# Nanobody design against a Salmonella M10 metallopeptidase protein

The target was the M10 family metallopeptidase C-terminal domain-containing protein from Salmonella enterica.

Target sequence: PENPDTLMDFVSGTDKINVSVAMKNANVGALAFVSEMTGKAGETVLTYDEQSGKGNVAIDLTGDGKADLLIRTYGRVTAEDIVASKN

Starting nanobody, numbered sequentially along the chain: DVQLQASGGGSVQAGGSLRLSCVASQNISSFYNMGWYRQVPGSQRERVALIRKLIEMYAGSVEGRFTISRDNAKNSIYLQMNNLKPEDSAVYYCRAQARGPYWGQGTQVTVSS

Every structure and binding outcome described here was computed, and nothing was measured.

## CDR2 along the target strand

Step 1 made four mutations in the binder's CDR2, L50E, I55L, E56G and Y58L, which together were expected to hurt binding. In the starting design, I55 lay against target L69 and I71, while E56 and Y58 made backbone hydrogen bonds with target strand residues N18 and K16. L50 had no stable contact. The mutant could not be placed reliably on the target, so its contacts offered no explanation. The starting sequence remained the working design.

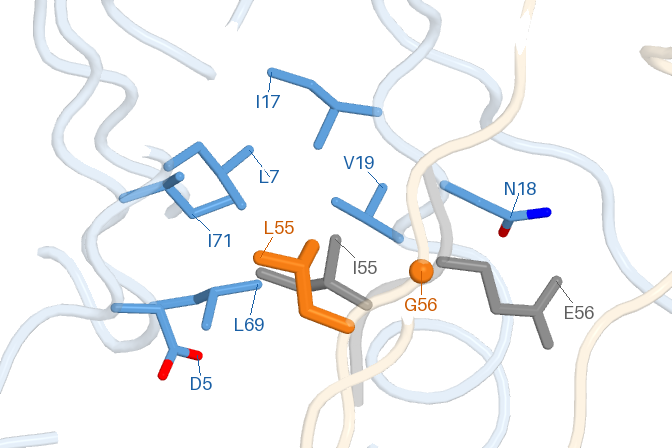
I55L and E56G near target N18, L69 and I71, with old side chains in gray, new ones in orange and target residues in blue. Each close-up shows one of several predicted models, with close polar atoms joined by dashes; only those that persist from model to model count as bonds in the text.

Step 2, A59F in CDR2, was expected to help greatly and became the working design. The alanine had only grazed target loop residues T14 and D15, whereas the phenylalanine packed against D15. Binder G60 moved its backbone hydrogen bond from T14 to D15, binder S61 picked up T14, and framework R47 lost its salt bridge with D15. The broad ring probably seated this segment better, outweighing the lost charge pair.

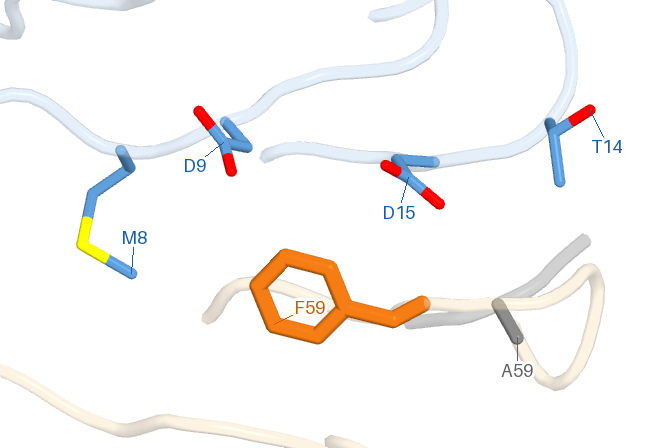
A59F beside target T14 and D15.

In step 3, L50M, M57I, Y58I and F59A were together expected to hurt. The binder shifted, with M50 reaching target M8 and I57 contacting M8, F10 and D15 where M57 had met M8 and I17. I58 kept the bond to K16. The R47 salt bridge returned, but the hydrogen bonds from binder L54, G60 and S61 to target A22, D15 and T14 disappeared. Much of this reversed step 2, making F59A a likely contributor.

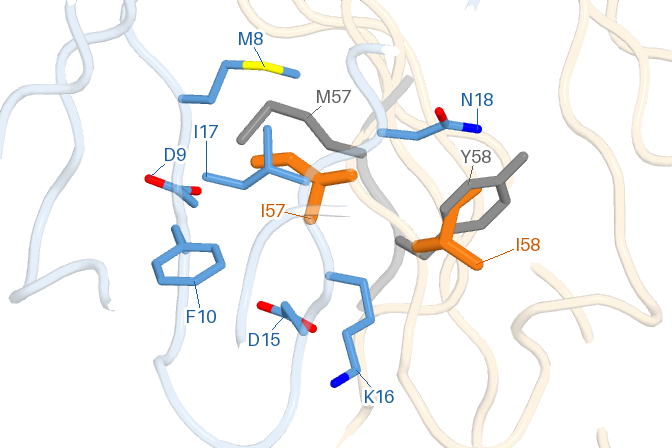
M57I and Y58I near target M8, F10, D15 and K16.

## CDR1 and the flanks of CDR2

Step 4 tried Y32E in CDR1 and was expected to make little difference. Neither side chain held a lasting contact with the target, which may explain why exchanging a ring for an acid mattered so little. Y32 stayed.

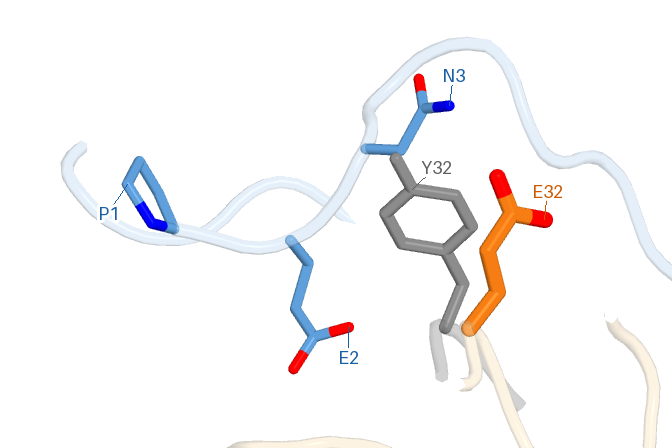
Y32E with target P1, E2 and N3.

Step 5 combined R52K, E56N, Y58Q and F59R, a set expected to hurt badly. K52 bonded to the backbone of target P4 and T6 in place of R52's salt bridge with E2. N56 and Q58 kept the strand bonds, and R59 packed on T14 and paired with D15. However, binder L54, I55 and M57 lost their packing against target A22, L69 and I17, respectively. The new polar contacts apparently did not compensate for the lost nonpolar ones.

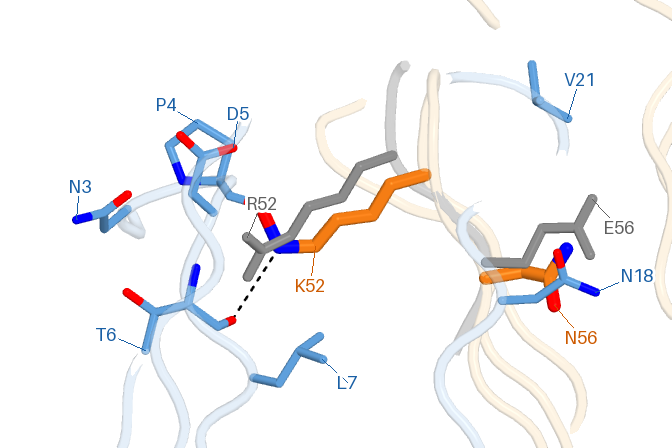
R52K and E56N near target P4, T6 and N18.

## The CDR2 tip and the target helix

The step 6 pair, L54I and E56I, was expected to hurt. I54 packed against target helix residues V21 and A22 but lacked the backbone bond that L54 had made with A22. I56 contacted N18 much as the glutamate had. Isoleucine branches close to the backbone, so it may have constrained the loop unfavorably at either position.

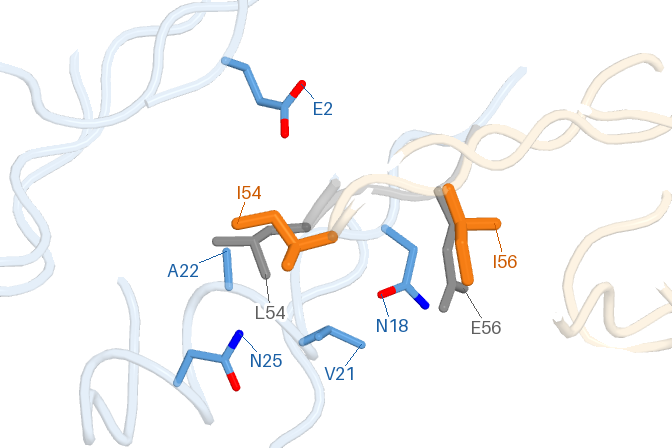
L54I and E56I beside target N18, V21 and A22.

Step 7 tested E56V alone, and this was expected to hurt the design. Valine kept the backbone bond with target N18 but no longer packed against it, and binder L54 lost its bond to A22. A short, branched side chain seemed a poor fit here, even though it was hydrophobic.

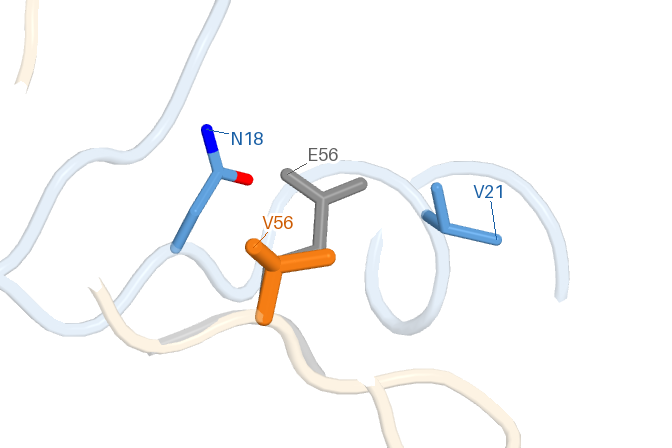
E56V next to target N18 and V21.

With I55V and E56F, step 8 was expected to help, and both mutations entered the working design. The smaller V55 still rested on target L69 and I71. F56 kept the N18 backbone bond and shifted its packing from N18 to V21, a natural partner for a nonpolar ring. Binder L54 lost its A22 bond but gained packing with V21 and N25. Broader coverage of the helix may explain the gain, though the two mutations were not separated.

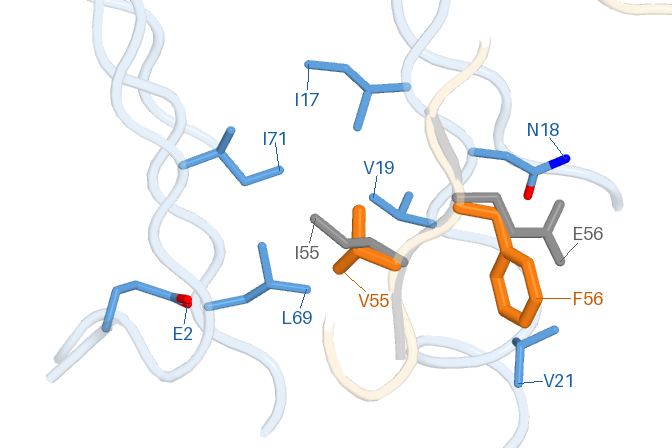
I55V and E56F near target N18, V21, L69 and I71.

Step 9 introduced R52K, L54F, F56Y and, in CDR3, Q97Y, and the combination was expected to hurt. R52 had packed on target T6 and bonded to its backbone, while K52 merely brushed D5 and T6. F54 retained V21 and A22 but lost N25. Y56 matched the contacts of F56, and Y97 lost the glutamine's faint touch on D5. Reduced contact at positions 52 and 54 was a plausible cause.

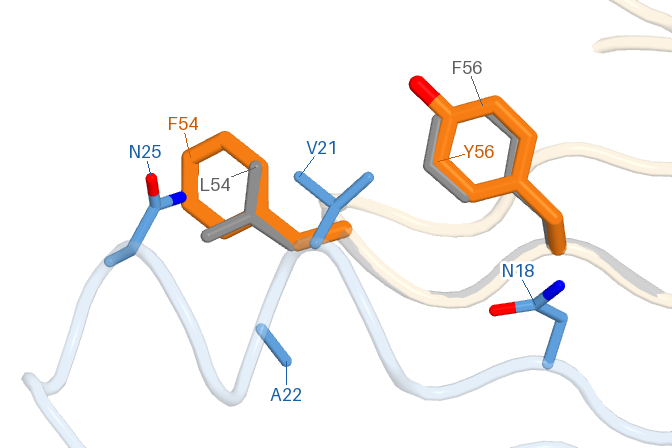
L54F and F56Y beside target N18, V21, A22 and N25.

## CDR2 between the helix and the N-terminal loop

Step 10 brought together K53G, L54R, M57V and Q97K, which were expected to help and were all carried forward. R54 packed against target V21 and A22, as arginine's long hydrocarbon stem allows, but not against N25. V57 met target L7 instead of M8 and I17, and binder R47 gained a hydrogen bond to the M8 backbone. Position 53 had no stable contact before or after, and K97 lost the marginal one with D5. A better fit against the N-terminal loop was possible, but no single mutation could be credited.

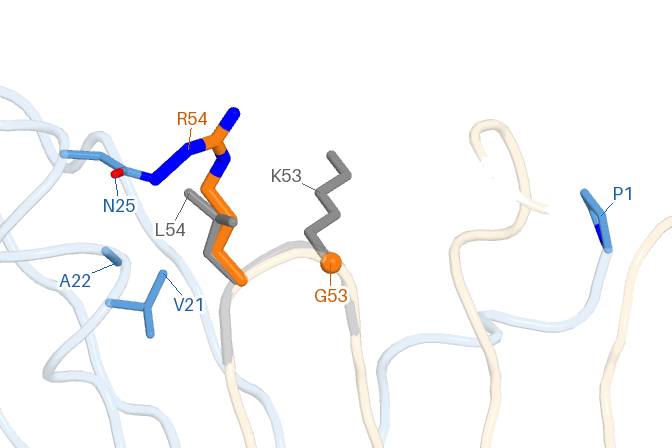
L54R and K53G with target V21, A22 and N25.

For step 11, F56L, binding was expected to stay about the same. Leucine preserved the backbone bond with target N18 but lost the packing on V21, suggesting that the ring was dispensable in this background. The working design kept F56.

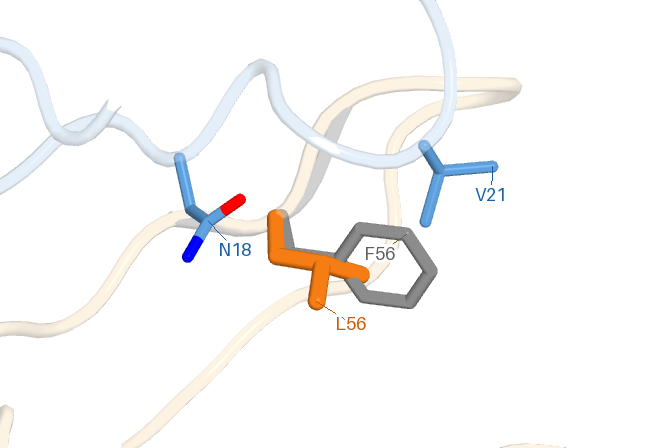
F56L beside target N18 and V21.

Step 12 paired R52A with R54L and was expected to hurt. L54 regained target N25, but A52 lost the arginine's packing on P4. Binder V57 moved from L7 to M8, and R47 lost its bond to the M8 backbone. The long side chain at 52 may have helped hold the binder against this loop.

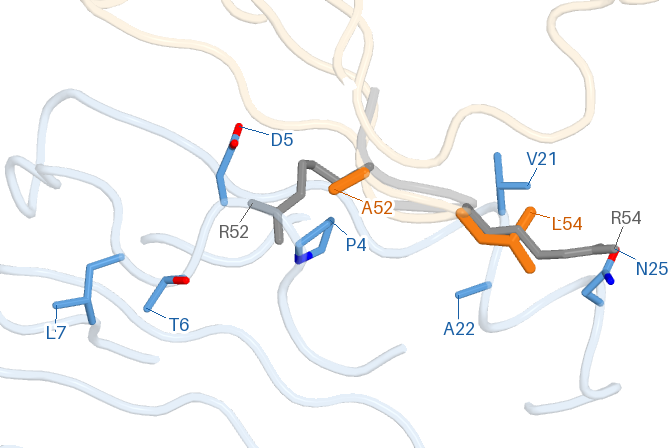
R54L and R52A near target P4, L7, V21, A22 and N25.

In step 13, R54L and V57I were expected to neither help nor hurt appreciably, and they were not kept. L54 again added target N25 to V21 and A22, while I57 packed on L7 as valine had. Leucine thus looked acceptable at 54, pointing to R52A as the likelier problem in step 12, although it was never tested alone.

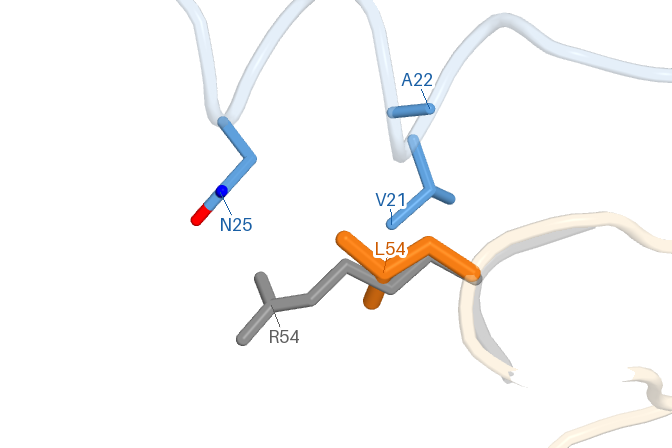
R54L against target V21, A22 and N25.

## CDR1 and the contacts around T14 to K16

Step 14 made Y32H, L50W, R52V and F59Y, which were expected to hurt severely. H32 grazed target D5, W50 lost the leucine's slight contact with L7, and V52 packed on D5 and T6 instead of P4. Y59 still lay against D15. Binder R54 and V55 gained contacts with target D68 and V19, but R47 lost its M8 bond. These changes did not clearly explain so large a drop.

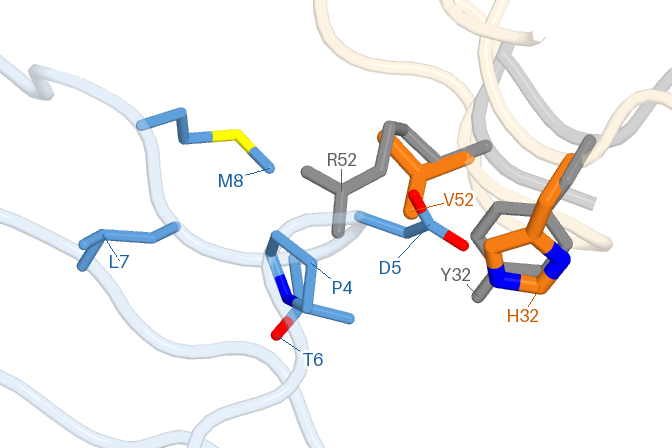
R52V and Y32H near target P4, D5 and T6.

A large loss was the prediction for step 15, where Y32N, R52N, F56P and F59L were together expected to hurt. The binder shifted, leaving N32 and N52 only brushing target T6, and L59 only brushing T14 and D15. P56 kept the N18 bond but packed on N18 rather than V21. Binder R47 traded its M8 bond for contacts with D9 and D15, while R54 lost A22 and V57 lost L7. Shrinking several contacting side chains at once probably loosened the fit.

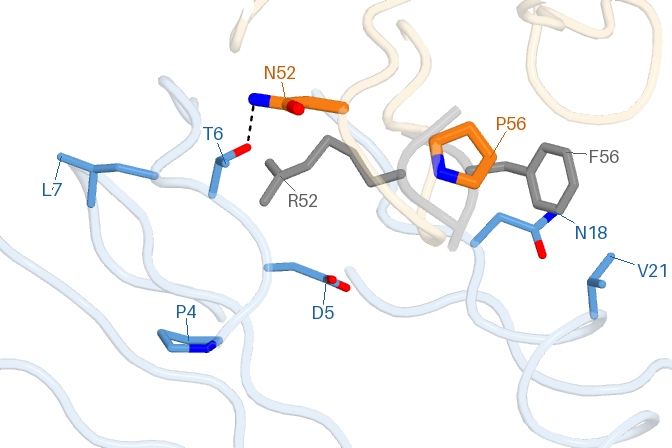
F56P and R52N near target P4, T6, N18 and V21.

Step 16, the single mutation Y58N, was expected to hurt greatly. Asparagine kept the backbone bond with target K16, yet binder S61 lost its bond to T14, and framework E63 lost its packing against K16 and V83. The tyrosine ring may therefore have supported the neighboring binder segment, a role that its own backbone contact did not reveal.

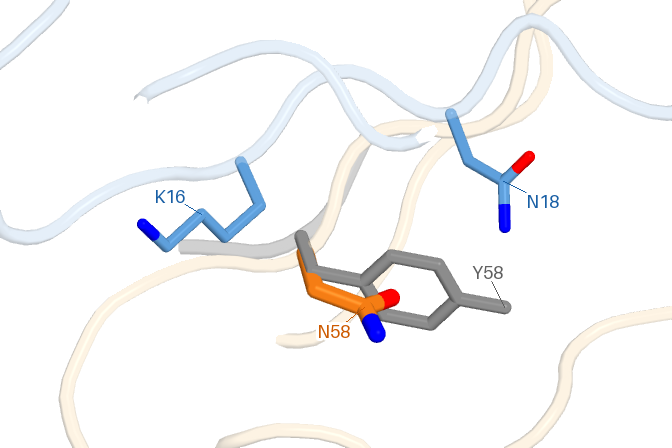
Y58N beside target K16 and N18.

Step 17 tried Y32F, with essentially no change expected. Neither ring made a stable contact with the target, consistent with the tolerance seen in step 4. Y32 was retained.

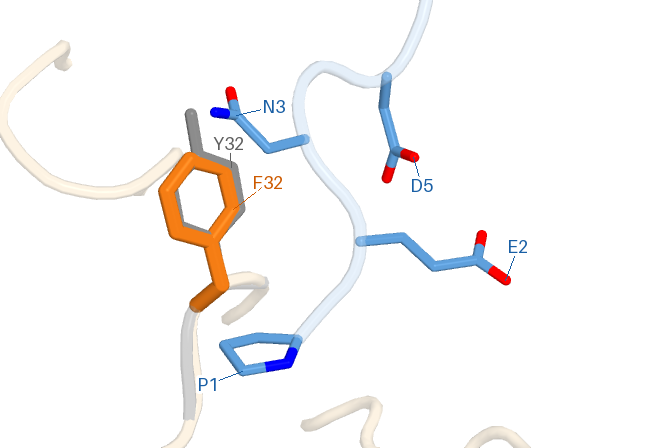
Y32F with target P1, E2, N3 and D5.

## The interface as a whole

The best design was the one from step 10, carrying K53G, L54R, I55V, E56F, M57V, A59F and Q97K. It was predicted to bind far better than the starting nanobody, with a confidently modelled interface.

Final sequence: DVQLQASGGGSVQAGGSLRLSCVASQNISSFYNMGWYRQVPGSQRERVALIRGRVFVYFGSVEGRFTISRDNAKNSIYLQMNNLKPEDSAVYYCRAKARGPYWGQGTQVTVSS

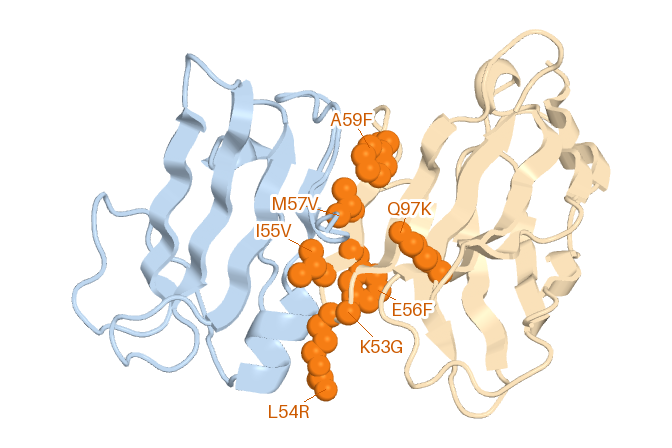
The final complex, with the target in pale blue, the binder in pale orange and side chains that differ from the start as orange spheres.

The predictions favored an interface carried by CDR2 and the adjoining framework. Binder positions 56, 58, 60 and 61 made backbone hydrogen bonds along target T14 to N18, and E63 packed against K16 and V83. The clearest side-chain preferences were phenylalanine at 59, lying against D15, and tyrosine at 58.

Nonpolar packing was favored around this core: valine at 55 against target L69 and I71, valine or isoleucine at 57 against L7, and phenylalanine or leucine at 56. Arginine or leucine at 54 covered V21 and A22. Arginine at 52, on target P4, appeared worth keeping, since every design that replaced it fared worse, though always alongside other mutations. So did the bond from R47 to the M8 backbone. Position 32 tolerated both an acid and another ring.

The predictions argued against small side chains at 58 and 59, and against short, branched ones at 56. They also gave no reason to pursue a salt bridge with target D15 at the expense of packing and backbone hydrogen bonds.